A protein surface that mixes nonpolar side chains with charged and polar ones poses a chemical problem: a binder must shield the first from water without burying the others unpartnered. The site here is such a mixture, spread over strands, helices and loops of the Impact N-terminal domain-containing protein from Agaricomycetes. The binder is a nanobody, numbered sequentially along its chain. All structures and changes in binding described here come from computation, not experiment.

Target sequence: MDDSSTKKSVGTLDSFIKSSRPPPEPLATSQEIRDRGSIFVANIYQATSPEEAKARINHLKHVVHGSRPASHEIAAWRCMVLKYGRTGLGGPDDFELRSGSTDDGENWAGGKVLKVMQIQAIIDAVVIVSRW

Starting nanobody: QVQLVESGGGLVQAGGSLRLSCAASGFTISTYTSRWYRQAPGKEREWVAAIWGGIGITYYADSVKGRFTISRDNAKNTVYLQMNSLKPEDTAVYYCNVINVGPDDKILFYWGQGTQVTVSA

Folding the sequences together gives this model.
Amino acid sequence: MDDSSTKKSVGTLDSFIKSSRPPPEPLATSQEIRDRGSIFVANIYQATSPEEAKARINHLKHVVHGSRPASHEIAAWRCMVLKYGRTGLGGPDDFELRSGSTDDGENWAGGKVLKVMQIQAIIDAVVIVSRW
Amino acid sequence: QVQLVESGGGLVQAGGSLRLSCAASGFTISTYTSRWYRQAPGKEREWVAAIWGGIGITYYADSVKGRFTISRDNAKNTVYLQMNSLKPEDTAVYYCNVINVGPDDKILFYWGQGTQVTVSA
């Protein structure tokens, strides 16, 4: 029987078995960047599915930034998801790239983050750029 | 002629250390996300560690955090897994994997053949 879930659950034991529990910390956080009167901070989280990426975005937006909301939480994700019924051992055809972005009211911004992820070969992650 | 070759496996006593290598030929490893997986007999293959391509950020499974370190030497086109404080439950075949997605969203994906690590009590 195919065992497509092992790589997700082993990333953090609780990310698969306790999938509702939020991850504790980002993989990286940028310093503040000032540009044209705005402050930007980027966070990178592990995410192995679009659903996990969206959970990271929601947690950052509503919990981490809950007391001082950012005006925008611009995000993109690129996740290598195992196709139904595949083992993950058969090569690239066992996987599909599930990617997406959200502008969160900042036109075109999500697509720019996604393009950076492509250039930097970032997968299995969500990048969230917060703007104040 | 794309190839990944793991080496450095062997038999080691509990508490010991091993360094695994994953040497790439036919492509530039620094443009790929590199990952280590392991599979014990009768168990599912599990992810262990990863280093992202261009930016080089590392992350680890909880079971190995603080004991294992993934690193990359771009000049040698090689990814390493330094395994310290080894336990019998670390016994497995360790596999190197690299993955990237090209500009046309074509998946570029390779596995090595695996190297056996055995940790005796």

The starting nanobody has no reliable predicted pose. It is the first template, meaning the best design so far, on which each new one is built and against which it is judged.

R35S/I107R/F109I is computed to be unfavorable. It removes a positive charge from CDR1, adds one to CDR3 and replaces an aromatic ring there. Neither version docks convincingly, so contacts cannot explain the difference.

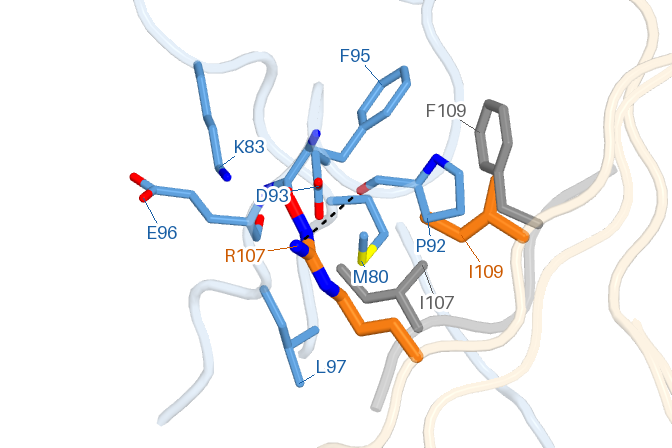
I107R/F109I near target M80, P92 and F95, with old side chains gray, new ones orange and target residues blue. These views use one predicted model apiece and draw its polar contacts as dashes; the discussion ignores those that don't recur across predictions.

G53K/V101S/D105A is also computed to be unfavorable. CDR2 gains a long, charged side chain, while CDR3 loses a nonpolar branch and an acid. The pose remains uncertain, leaving the cause open.

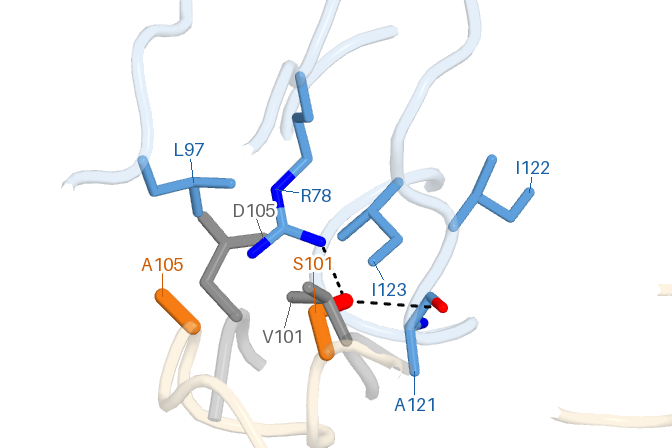
V101S/D105A near target R78, L97 and I123, with the old binder laid onto the new pose.

I55V/Y59N, in CDR2, is computed to be neutral. In this model V55 rests against target I122 and the N59 amide hydrogen-bonds to target Q46. Both pairings are chemically sensible, but the template stays.

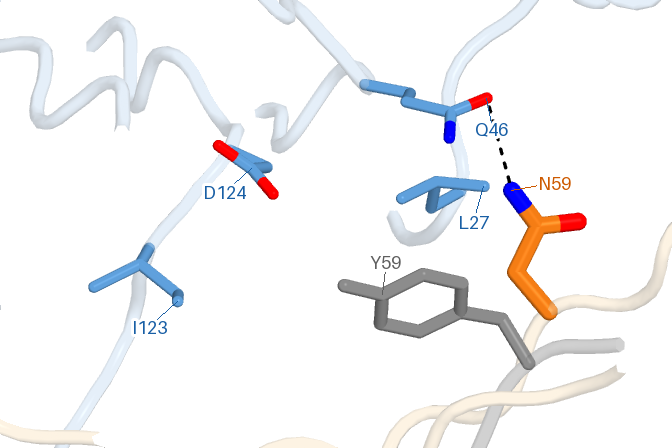
Y59N near target L27 and Q46.

T31L/F109G likewise makes little computed difference and is set aside. L31 in CDR1 only grazes target A121, and G109 in CDR3, with no side chain to bury, just brushes target P92.

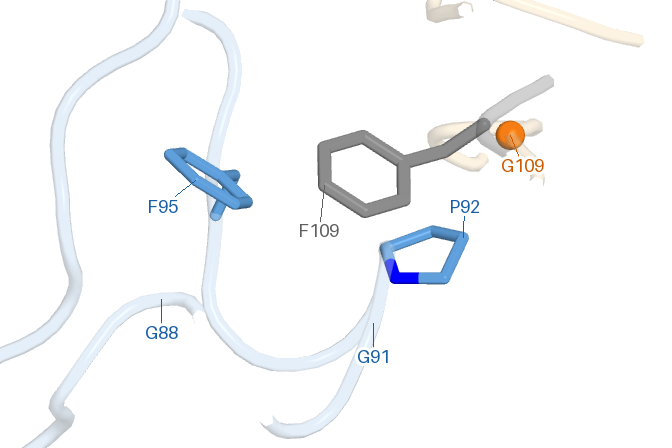
F109G near target G91, P92 and F95.

W52F is computed to be favorable and becomes the template. A credible pose emerges, with this CDR2 phenylalanine against target L27 and I122. Its smaller, wholly nonpolar ring probably fits between these aliphatic side chains better than tryptophan does.

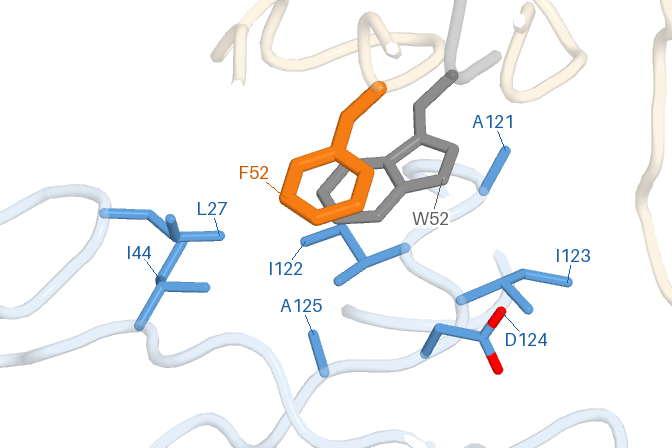
W52F among target L27, I44 and I122.

For G54S, the computed effect is unfavorable. The template's G54, in CDR2, forms a backbone-to-backbone hydrogen bond with target Q120, and with serine the pose is no longer dependable. Serine retains the backbone groups for that bond, so the cause may be a change in the loop's preferred shape.

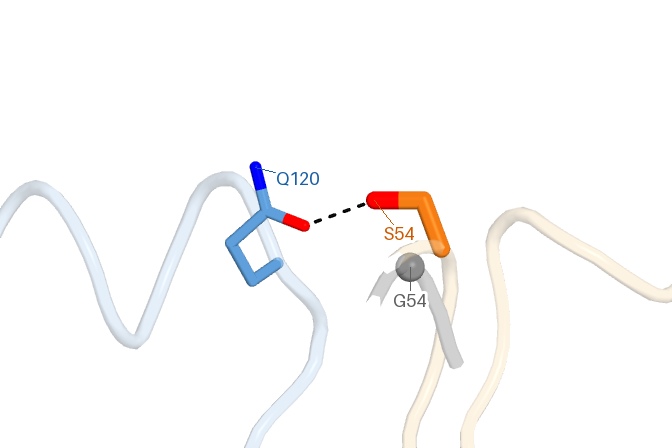
G54S beside target Q120.

T33W/I55W/I99W is computed to be strongly unfavorable. In the template, T33 of CDR1 hydrogen-bonds to the backbone of target A121. I55 lies on target I122 and hydrogen-bonds through its backbone to Q120, while I99 of CDR3 meets target M80 and I123. The tryptophans leave no convincing pose, plausibly through crowding, though none can be blamed individually.

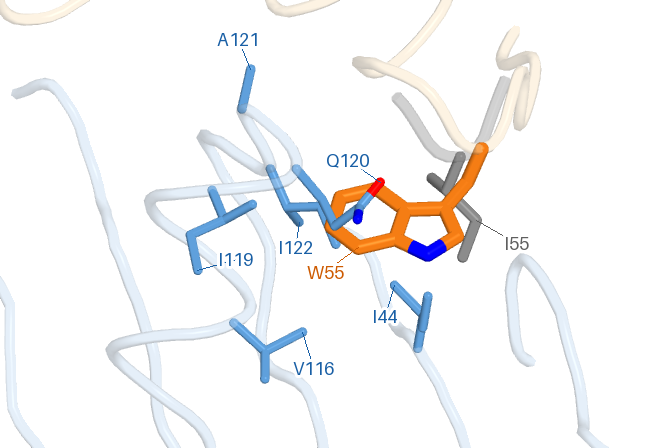
I55W near target Q120 and I122, with the variant laid onto the earlier design's pose.

G56D/I99V/D104S is computed to be favorable, and all three mutations enter the template. Neither position 56 in CDR2 nor 104 in CDR3 engages the target steadily, before or after. The shorter V99 keeps target M80 but lets go of I123, and binder I55 loses its hydrogen bond to Q120. Meanwhile binder D105 and I107 gain contact with target L97 and E96, respectively. CDR3 may be settling differently, but the responsible mutation is not isolated.

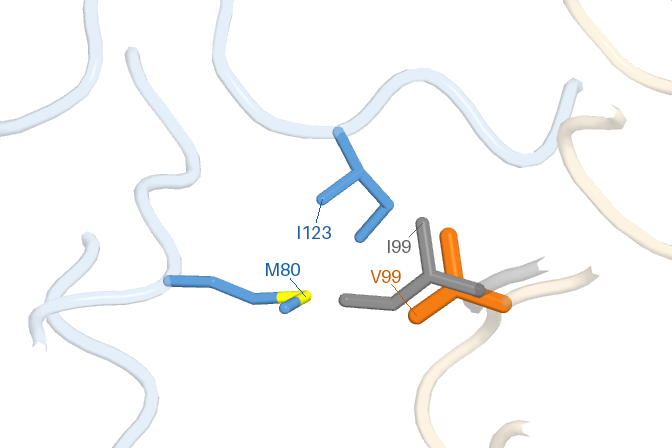
I99V beside target M80 and I123.

I55L/V99Q carries a large computed penalty and is unfavorable. L55 covers target I122 as isoleucine did, whereas Q99 exchanges valine's packing on target M80 for glancing contact with M80 and I123. A polar amide on this greasy patch is the likelier culprit, although leucine's different branching could contribute.

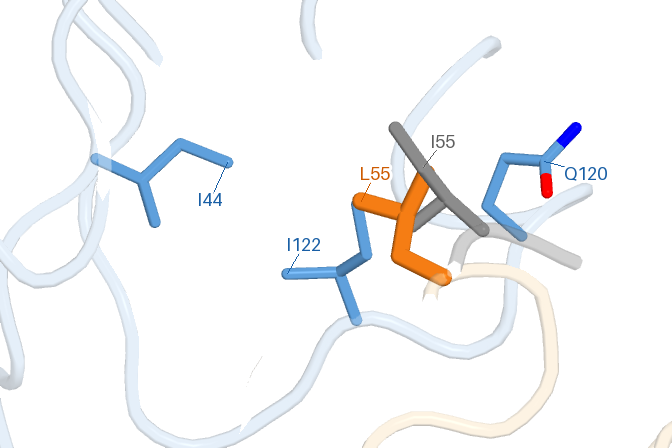
I55L near target I44, Q120 and I122.

F52W/G53P/F109A is computed to be highly unfavorable. The template sets F52 against target L27, I44 and I122, has G53 skimming Q120 and A121, and lays F109 over G91, P92 and F95. Enlarging one ring, stiffening CDR2 and removing the other ring leaves no trustworthy pose. The earlier single mutation at 52 makes tryptophan a suspect.

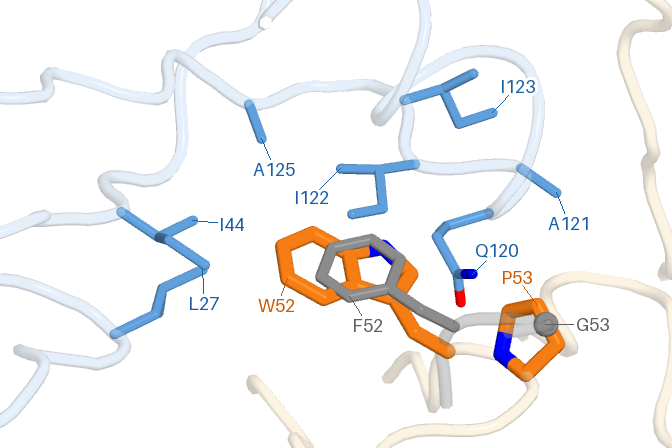
F52W/G53P near target L27, I44, A121 and I122.

F52W/I57T/Y59R, all in CDR2, is computed to be unfavorable by a wide margin. The pose shifts: W52 keeps target L27 but trades I44 and I122 for Q46 and a hydrogen bond to the I123 backbone. T57 stays on L27 and bonds to its backbone, but loses isoleucine's contact with A28. R59 retains L27 without tyrosine's contact with Q46.

Elsewhere, binder I55 reaches target L27 and I44 and framework W111 reaches L89, while the hydrogen bonds from binder T33 and G54 disappear. The new contacts apparently do not repay the loss of the original fit.

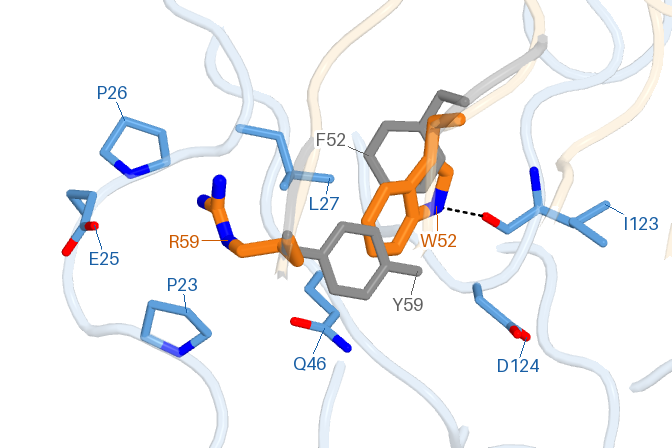
F52W/Y59R near target L27, Q46 and I123, with the old binder laid onto the new pose.

With F52W/G53P/F109G, the computed outcome is strongly unfavorable. As with alanine at 109, both phenylalanines leave their nonpolar patches and the pose becomes unreliable. Since both designs share the CDR2 mutations, they cannot reveal what position 109 alone contributes.

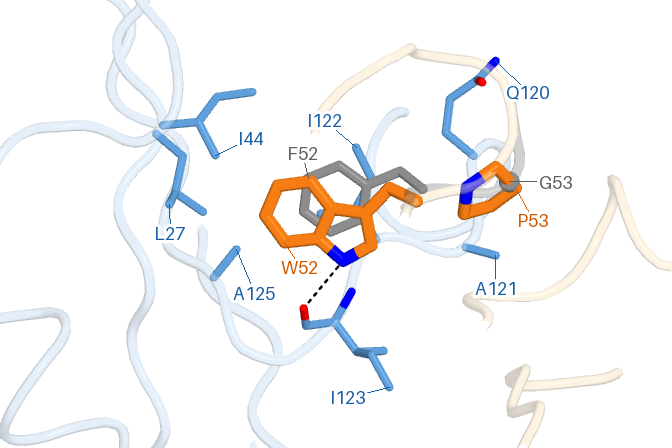
F52W/G53P near target L27, Q120, A121 and I122.

G54D/V101I is computed to be unfavorable. D54 leans on target Q120 without glycine's backbone hydrogen bond. In CDR3, I101 extends valine's contact with target L97 to R78 and I123. Binder W111 gains target L89, while binder I107 loses E96. The missing hydrogen bond may outweigh the added packing, though the mutations are not tested separately.

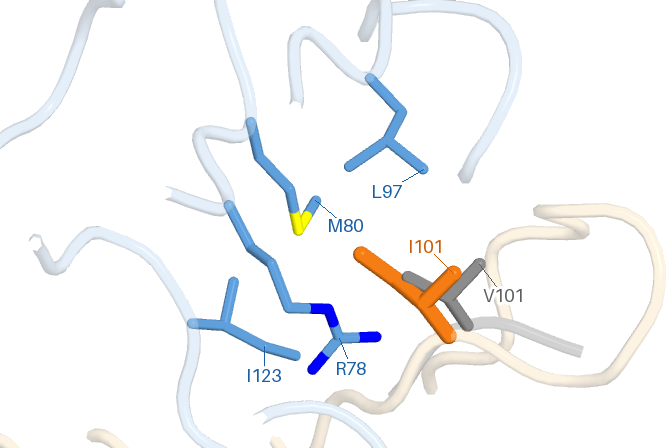
V101I among target R78, L97 and I123.

I55V/P103V/F109M is computed to be favorable and is carried forward. V55 touches target Q120 as well as I122, while position 103 in CDR3 has no lasting contact as either proline or valine. M109 keeps target P92 and F95 but gives up G91, suggesting that a flexible nonpolar chain can stand in for the ring. Binder F52 also picks up target A125. The credit belongs to the set.

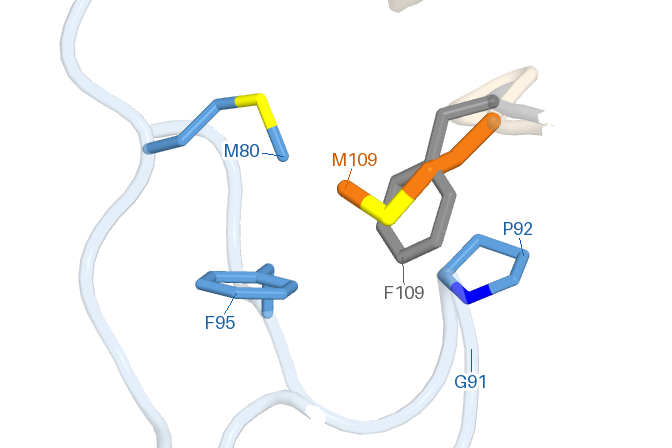
F109M near target G91, P92 and F95.

G53P/G54R is computed to be favorable and updates the template. P53 sits against target A121, which glycine only skimmed, and R54 hydrogen-bonds to the Q120 backbone in place of glycine's bond. In CDR3, the backbones of V101 and G102 gain hydrogen bonds to target R78, and V101 reaches I123. Binder T33 loses its bond to A121, F52 loses A125, and V55 loses Q120.

Proline may hold CDR2 in a shape that suits arginine. Its presence in earlier unfavorable designs shows why a mutation cannot be judged apart from its companions.

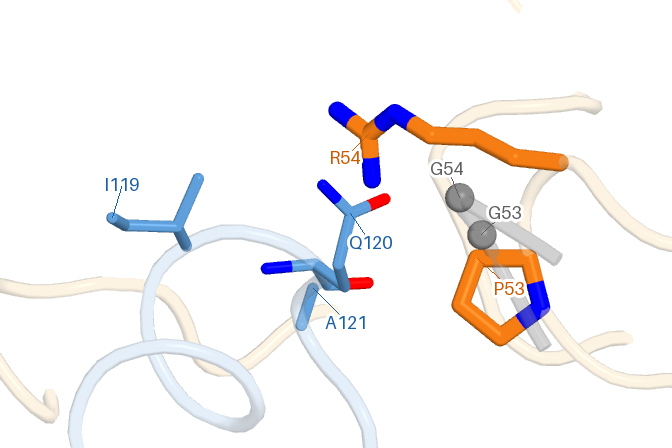
G53P/G54R beside target I119, Q120 and A121.

This is the best design overall, with a confidently modelled interface and far better predicted binding than the start. It carries W52F/G53P/G54R/I55V/G56D/I99V/P103V/D104S/F109M.

Final nanobody: QVQLVESGGGLVQAGGSLRLSCAASGFTISTYTSRWYRQAPGKEREWVAAIFPRVDITYYADSVKGRFTISRDNAKNTVYLQMNSLKPEDTAVYYCNVVNVGVSDKILMYWGQGTQVTVSA

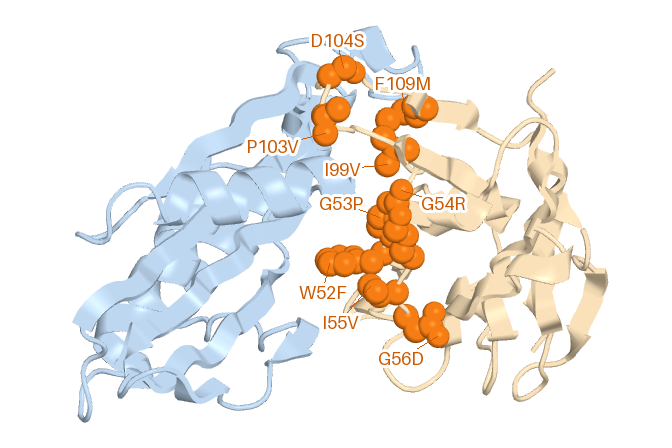
The final complex, with the target pale blue, the binder pale orange and side chains that differ from the start as orange spheres.

The predictions favor a binder that covers the target's nonpolar patches with well-fitted side chains. In CDR2, that means phenylalanine at 52 against target L27, I44 and I122, flanked by I57 and Y59 on L27, with P53 on A121 and R54 bonding to the Q120 backbone. In CDR3, they favor a compact aliphatic residue at 99 against M80 and I123, and nonpolar I107 and M109 over P92 and F95. Binder V101 covers L97 and I123, V103 meets Q118 and I119, and framework R45 and W111 lie on L89.

The modelled interface also pairs opposite charges, binder R35 with target D124 and binder D105 with target R78, although neither binder residue is tested alone. The predictions argue most directly against tryptophan at 52 and, with glycine at 53, serine at 54. On evidence from combined mutations, they also discourage aspartate at 54, bulky or polar residues at 99, and stripping the side chain from 109.